Designing a minibinder against primosomal replication protein N

The target is primosomal replication protein N from a Gammaproteobacteria bacterium. Its site is mostly strands and loops, mixing hydrophobic side chains with several arginines.

Target sequence: MAPGPRGVDQRAEDPQCNELVLTGQLLKPAEIRTTPAGIPIARFVLVHRSRRREAGQMREVECRMSVIASGEALTAGIAGWSPGTRLQVKGFLSRAGYRAPDMRVELHALNIQQR

Starting binder, 94 residues: GGPAPGYPELKDFDFIPYRGLLVVIVYYEDPNADDDDEYDWDPYPFEFDGTPESAEILRKELYRLFGDPDAADEVVEIAIEVVREALEEARRAQ

Predicted starting complex, target first:
Amino acid sequence: MAPGPRGVDQRAEDPQCNELVLTGQLLKPAEIRTTPAGIPIARFVLVHRSRRREAGQMREVECRMSVIASGEALTAGIAGWSPGTRLQVKGFLSRAGYRAPDMRVELHALNIQQR
Amino acid sequence: GGPAPGYPELKDFDFIPYRGLLVVIVYYEDPNADDDDEYDWDPYPFEFDGTPESAEILRKELYRLFGDPDAADEVVEIAIEVVREALEEARRAQ
Repeated sequence: MAPGPRGVDQRAEDPQCNELVLTGQLLKPAEIRTTPAGIPIARFVLVHRSRRREAGQMREVECRMSVIASGEALTAGIAGWSPGTRLQVKGFLSRAGYRAPDMRVELHALNIQQR
Repeated sequence: GGPAPGYPELKDFDFIPYRGLLVVIVYYEDPNADDDDEYDWDPYPFEFDGTPESAEILRKELYRLFGDPDAADEVVEIAIEVVREALEEARRAQ
């Protein structure tokens, strides 16, 4: 592949943004698993419901988002959360796995706050 | 091919960097998943530190869980490549 006049380097240097902030309620108790070395991994689903303005009109919005949280700091206290607990998760989207369809994504948590 | 008799099938996998290690998550189909299933598959996490010794432990654990040496080898070989690429990226950033 030959680059154009400015080359592939200019396109490769464009900044990429992948940041998501989502609030919702915990659907079911979180699933927590621990590696043999003791690293906790939590998986849970947020249910988001809101009313949003779109193209000048209000509409109901609902979605469910799978969340993965890794490590003691992010997973502290998750075992004590009951369904319906209100949460705000900040993180990034990534494909759900190496064999997942490209559009199946999950939210990798960088910050979790109970609301 | 396919899953060994009496073993679950490895359905998917992913990797999450964590504090100098790689968390290796494999997914299998839970035979009871249809009761309350927001997820098709259950996770099993392991760690991998990039050493040959860690790779052997991971391969043995994956083989124990799935009875499928080809699936275990696939996950381990990709984990090795993921760590190798991360180390090269860190070296370039210095």

All structures and binding effects here are computed, not measured. Each design modifies the reference, meaning the best binder so far, and is compared with it.

Design 1 makes D14N and Y39F. Binder D14 lies against target G97, near the like-charged E106, while Y39 touches target R43, F44 and V45 and hydrogen-bonds to S66 and the F44 backbone. The prediction leaves binding about the same, so the reference stands. N14 gains hydrogen bonds to the target backbone and F39 loses its own, possibly an even trade.

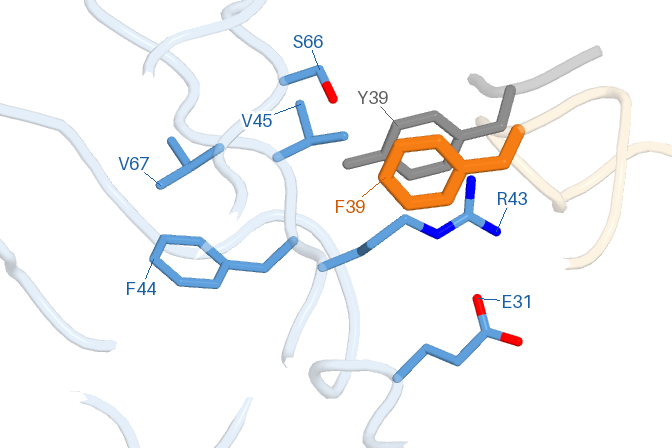
Y39F near target R43, F44, V45 and S66, with the old side chain gray, the new one orange and target residues blue. Dashes in these pictures mark polar contacts in a single prediction; the text counts only contacts that most of the models share.

Design 2 tries F13E and E38Y. Binder F13 pairs backbones with target Y98 and rests against Y98 and R99; E38 touches target L27 and forms a salt bridge with R64. Modelled binding is greatly diminished. No reliable pose emerges, so neither substitution can be singled out.

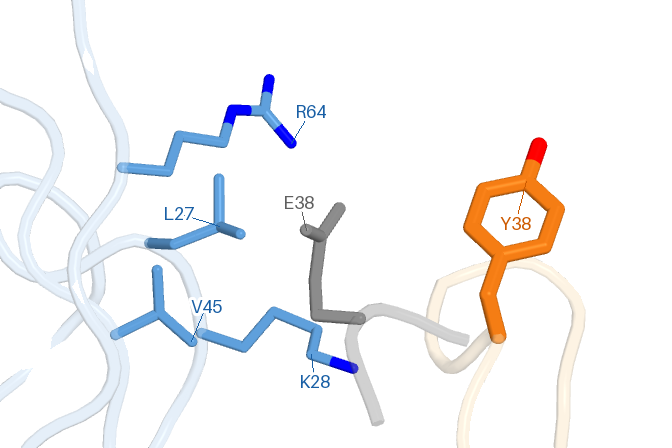
E38Y laid onto the reference pose, near target L27 and R64.

Design 3 combines D30P and P43F. Binder D30 has no consistent target contact, and P43 touches only target R43. The calculated interface becomes stronger, and both substitutions enter the reference. P30 stays out of contact, but F43 spreads across target E31, R33, I41 and R43, and binder D42 gains a salt bridge with R33. The ring probably suits the aliphatic parts of these side chains, though P30 may also contribute.

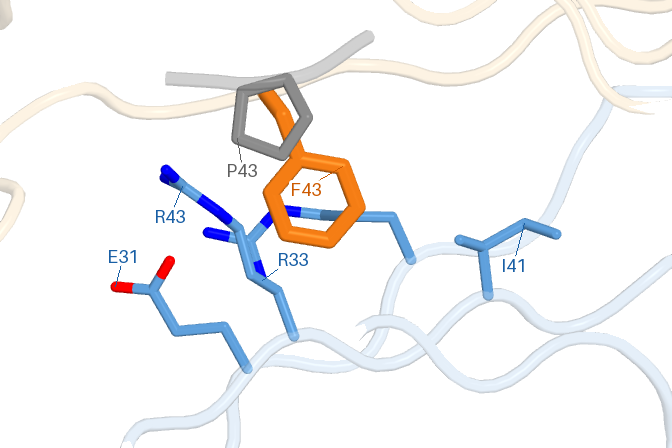
P43F among target E31, R33, I41 and R43.

Design 4 brings D40N and E47D. Binder D40 grazes target K28; E47 touches target P36 and A37 and hydrogen-bonds to T35 and the A37 backbone. Predicted affinity increases, and this becomes the reference. N40 hydrogen-bonds to K28, while D47 keeps both hydrogen bonds and sits against T35, which binder V23 now reaches too. The shorter acid may fit this turn more snugly, but the two effects aren't separated.

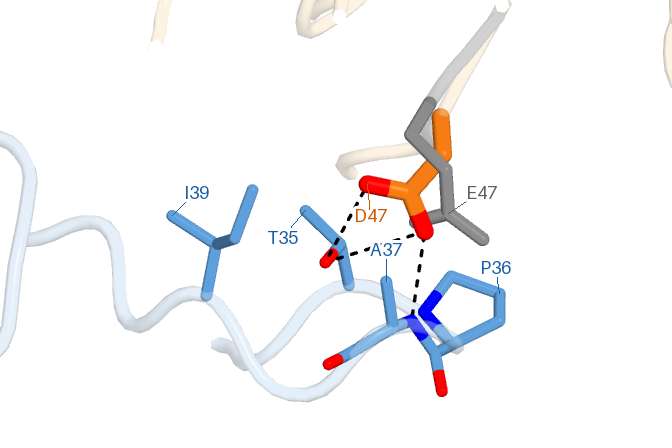
E47D beside target T35, P36 and A37.

Design 5 has K11E and F13P. Binder K11 only brushes target R99, while F13 lies against Y98 and R99. The calculations strongly disfavor this complex. E11 makes no lasting contact, and P13 keeps a backbone hydrogen bond to Y98 but loses the packing. Removing the ring and putting proline in a strand are plausible causes.

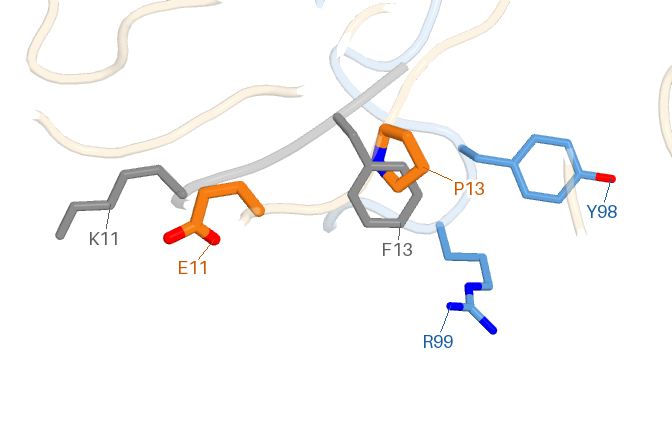
F13P and K11E near target Y98 and R99.

Design 6 pairs P45L with D47E. Binder P45 sits on target R33, T34 and T35, and D47 bonds to T35 and A37. The binder is predicted to hold the target less well. L45 additionally reaches target I41, but binder F43 loses it, so leucine may be displacing its neighbor. Restoring the longer acid could also cost something.

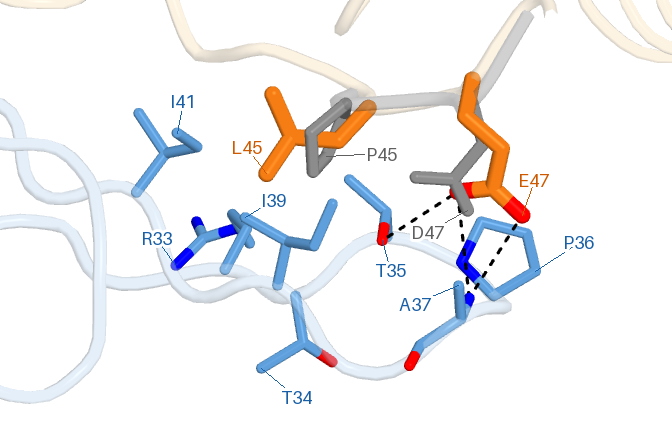
P45L and D47E along target R33 to A37 and I41.

Design 7 makes E38Q and V82M. In the reference, binder E38 forms a salt bridge with target R104 and a backbone hydrogen bond with R43; V82 skims target Y98. Computed binding is diminished. Q38 keeps only the backbone bond, and neither M82 nor binder F15 holds contact with Y98. Either the lost charge or the disturbed packing could be responsible.

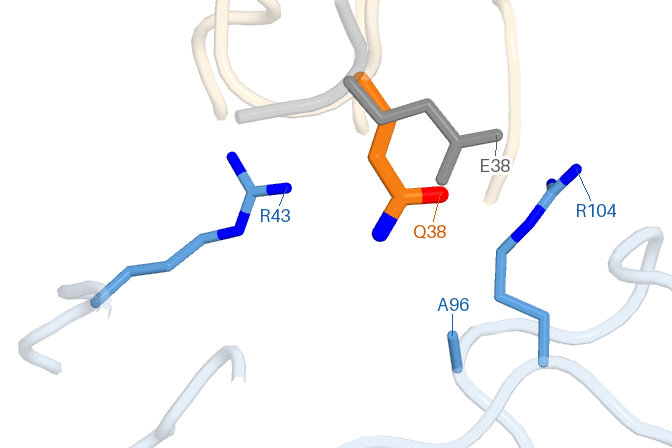
E38Q near target R43 and R104.

Design 8 tries F15A and F43R. Binder F15 rests on target Y98, and F43 covers target E31, R33, I41 and R43. The modelled interface becomes much weaker. A15 hardly reaches Y98. The new arginine pairs with E31, but loses R33 and I41 and sits near the target's own R43. One salt bridge apparently cannot repay two lost rings and added repulsion.

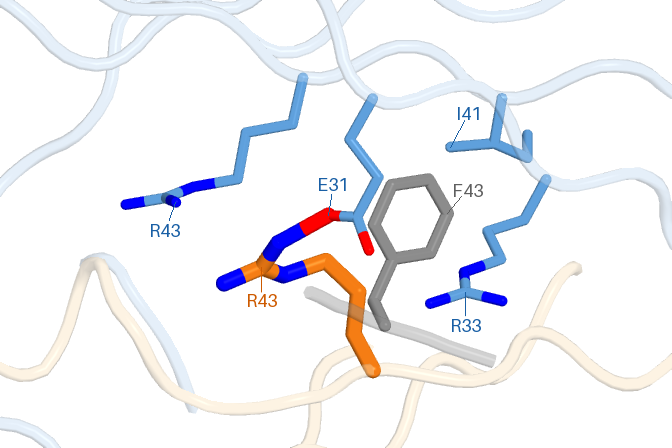
F43R among target E31, R33, I41 and R43.

Design 9 combines D12S and Y27H. Binder D12 hydrogen-bonds to the backbone of target Y98, R99 and A100, and Y27 leans on target R43. Predicted affinity decreases. H27 still touches R43, while S12 trades three backbone partners for A96 alone. A hydroxyl probably cannot organize this loop as a carboxylate does.

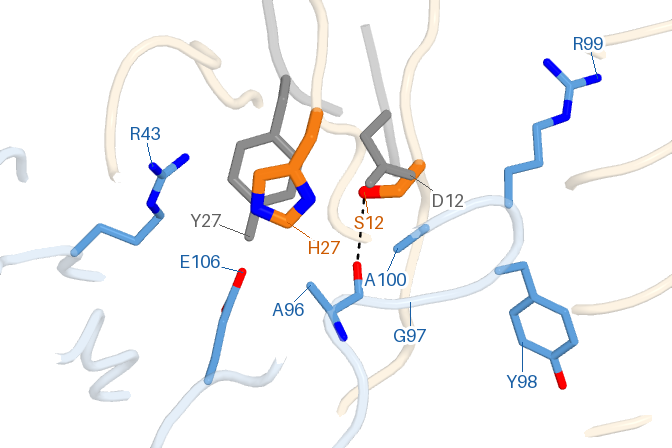
D12S and Y27H with target R43 and A96 to A100.

Design 10 introduces I25E and F46Y. Binder I25 contacts target I68, and F46 just grazes target T35 and P36. Complex formation is heavily disfavored in the calculations. Y46 remains marginal, while E25 gives up I68 for a salt bridge with target R43. Placing a charge in a hydrophobic patch is the likelier problem.

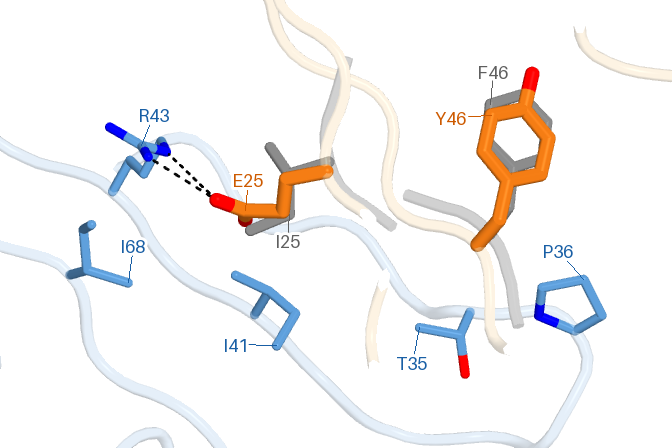
I25E and F46Y with target T35, P36, R43 and I68.

Design 11 has K11E and D12E. Binder K11 is at the fringe of target R99, and D12 grips the backbone from Y98 to A100. According to the prediction, the binder is about as good as before, and the reference stays. E12 keeps all three backbone partners, suggesting that the carboxylate matters more than its reach. Tolerance of K11E here also points toward F13P as the trouble in design 5.

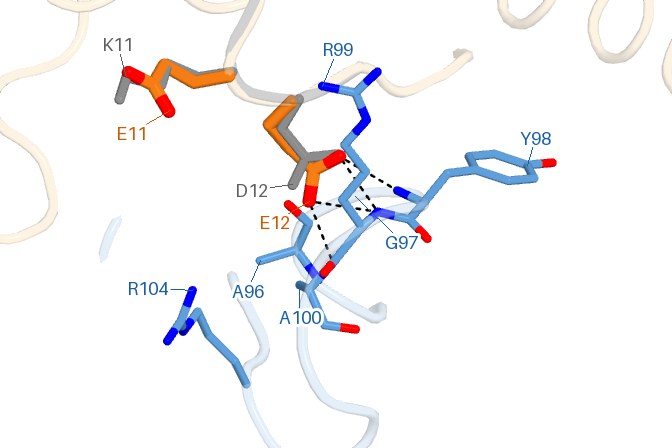
D12E and K11E beside target G97 to A100.

Design 12 makes I16L and D47L. Binder I16 touches target I68 and H108, while D47 hydrogen-bonds to target T35 and A37. Modelled binding falls sharply. L16 loses H108, and L47 touches only target I39. Leucine's side chain cannot accept hydrogen bonds, which likely leaves this turn poorly anchored.

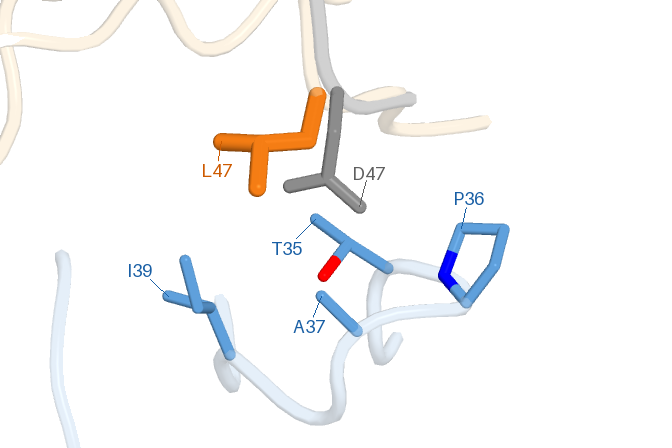
D47L near target T35, A37 and I39.

Design 13 tries Y27F and Y39F. These binder tyrosines lie against target R43 and V45, respectively. The computed interface is neither clearly stronger nor weaker, so neither substitution is kept. Both rings retain their partners, and F39 adds target R64 and S66. The hydroxyls seem dispensable.

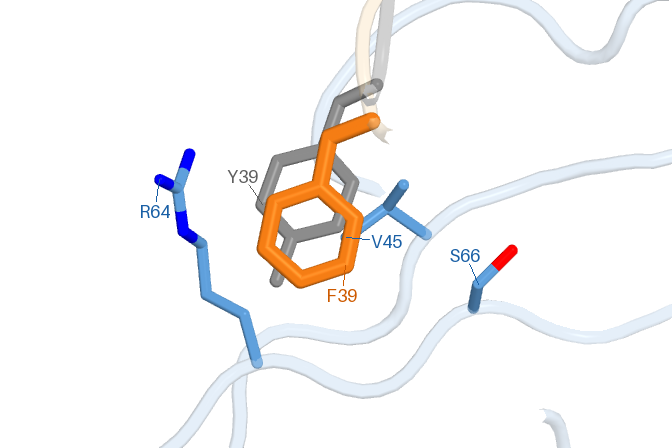
Y39F beside target V45, R64 and S66.

Design 14 pairs N40D with F43V. Binder N40 hydrogen-bonds to target K28, and F43 spans target E31, R33, I41 and R43. Predicted affinity drops steeply. D40 now pairs with R33, and V43 shifts toward T34 and T35, leaving E31 and R43. Valine may be too small to keep this strand in place, though the reversal at 40 may share the blame.

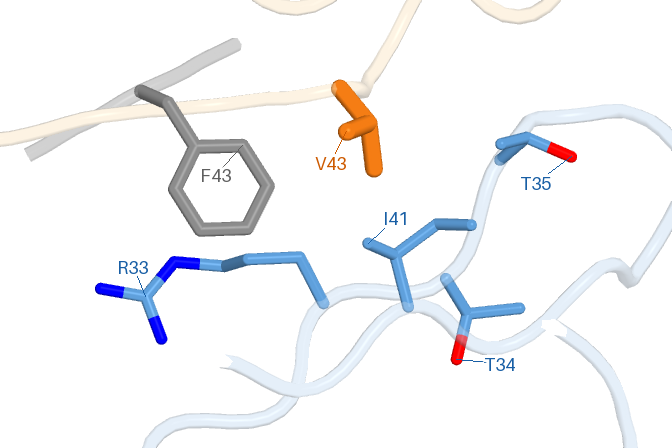
F43V near target R33, T34, T35 and I41, with the old binder laid onto the new pose.

Design 15 brings D12F and D47Y. Both binder aspartates hydrogen-bond to the target, D12 along Y98 to A100 and D47 at T35 and A37. The calculations strongly disfavor the pair. F12 lies against target A96, A100, P101 and R104, and Y47 against A37, but neither makes those hydrogen bonds. Extra bulk looks like a poor replacement for polar anchoring.

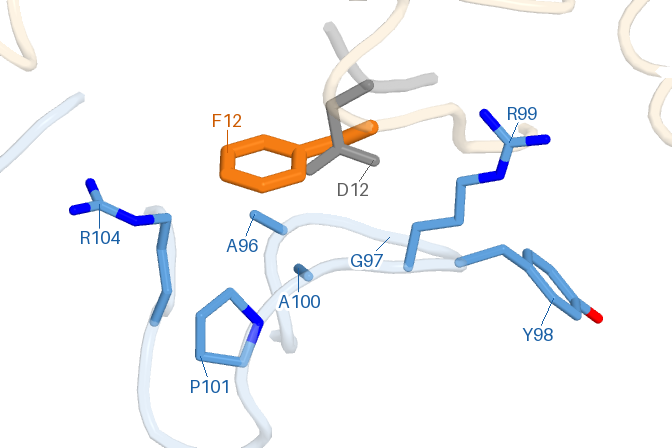
D12F beside target A96 to P101 and R104.

Design 16 combines P45E and A71F. Binder P45 rests on target R33 to T35, while A71, in a helix, has no regular target contact. The binder is predicted to be far worse at holding the target. With no dependable pose, contacts cannot explain why; a charge at the interface or a bulky ring upsetting the binder's fold are both possibilities.

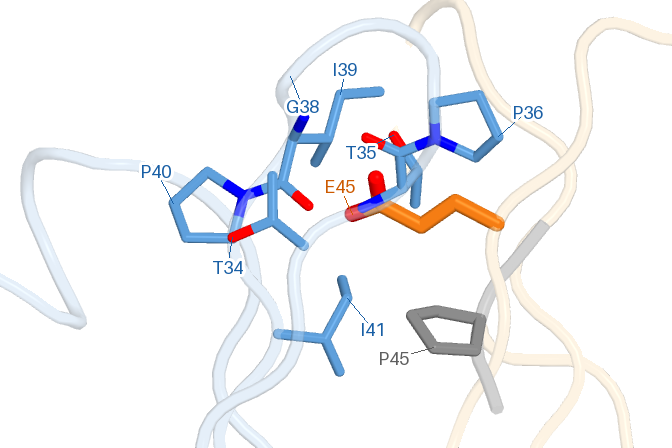
P45E laid onto the reference pose, near target T34, T35 and I41.

Design 17 makes F43H and D47L. Binder F43 packs against target E31, R33, I41 and R43, and D47 bonds to T35 and A37. Computed binding is greatly diminished. H43 keeps three partners and exchanges I41 packing for a hydrogen bond to its backbone, while L47 again touches only I39. Since D47L also appears in design 12, histidine's own effect is uncertain.

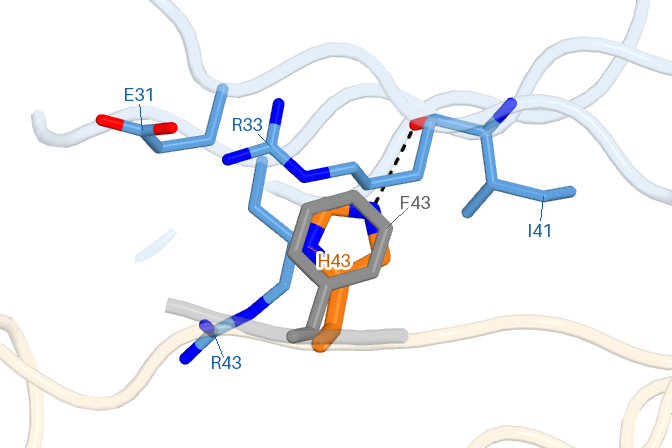
F43H among target E31, R33, I41 and R43.

Design 18 tries E9V and D47A. Binder E9 makes no sustained target contact, whereas D47 holds target T35 and A37. The modelled interface becomes much weaker. V9 stays clear of the target, and A47 hardly reaches either partner. Losing the carboxylate is the probable cause, as with leucine and tyrosine here.

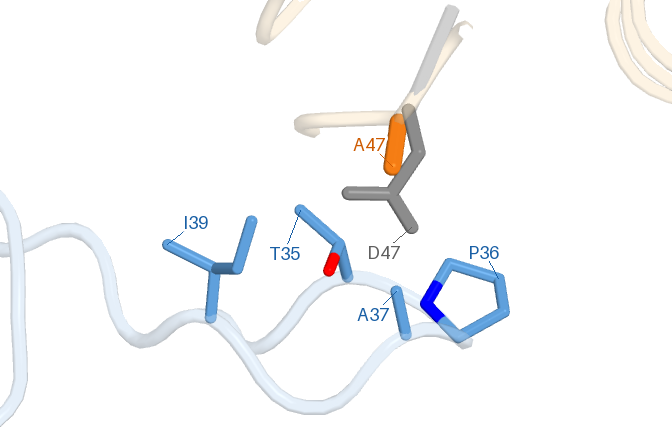
D47A beside target T35 and A37.

The best binder overall is design 4, carrying D30P, D40N, P43F and E47D. It has a confidently modelled interface and is predicted to bind better than the start.

Final sequence: GGPAPGYPELKDFDFIPYRGLLVVIVYYEPPNADDDDEYNWDFYPFDFDGTPESAEILRKELYRLFGDPDAADEVVEIAIEVVREALEEARRAQ

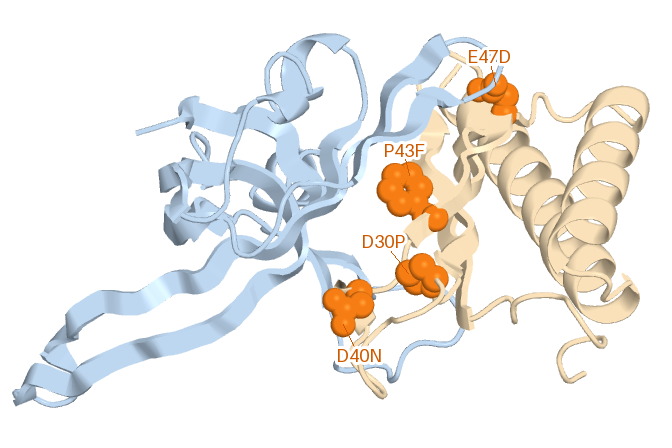
The final complex, with the target pale blue, the binder pale orange and side chains that differ from the start as orange spheres.

The predictions favor two carboxylate anchors on the binder: aspartate or glutamate at 12 for the target's Y98 to A100 backbone, and an acid at 47, preferably aspartate, for T35 and A37. They also favor phenylalanine at 43 over target E31, R33, I41 and R43, phenylalanines at 13 and 15 against Y98, isoleucines at 16 and 25 against I68, and proline at 45. Binder E38 facing R104 and N40 facing K28 look worth keeping, while 27 and 39 accept either tyrosine or phenylalanine.

The substitutions to avoid are those that strip the anchoring acids, shrink the contacting rings, or put charge into packed positions, even when a new salt bridge appears. Because substitutions come in pairs, these preferences for individual positions remain inferences.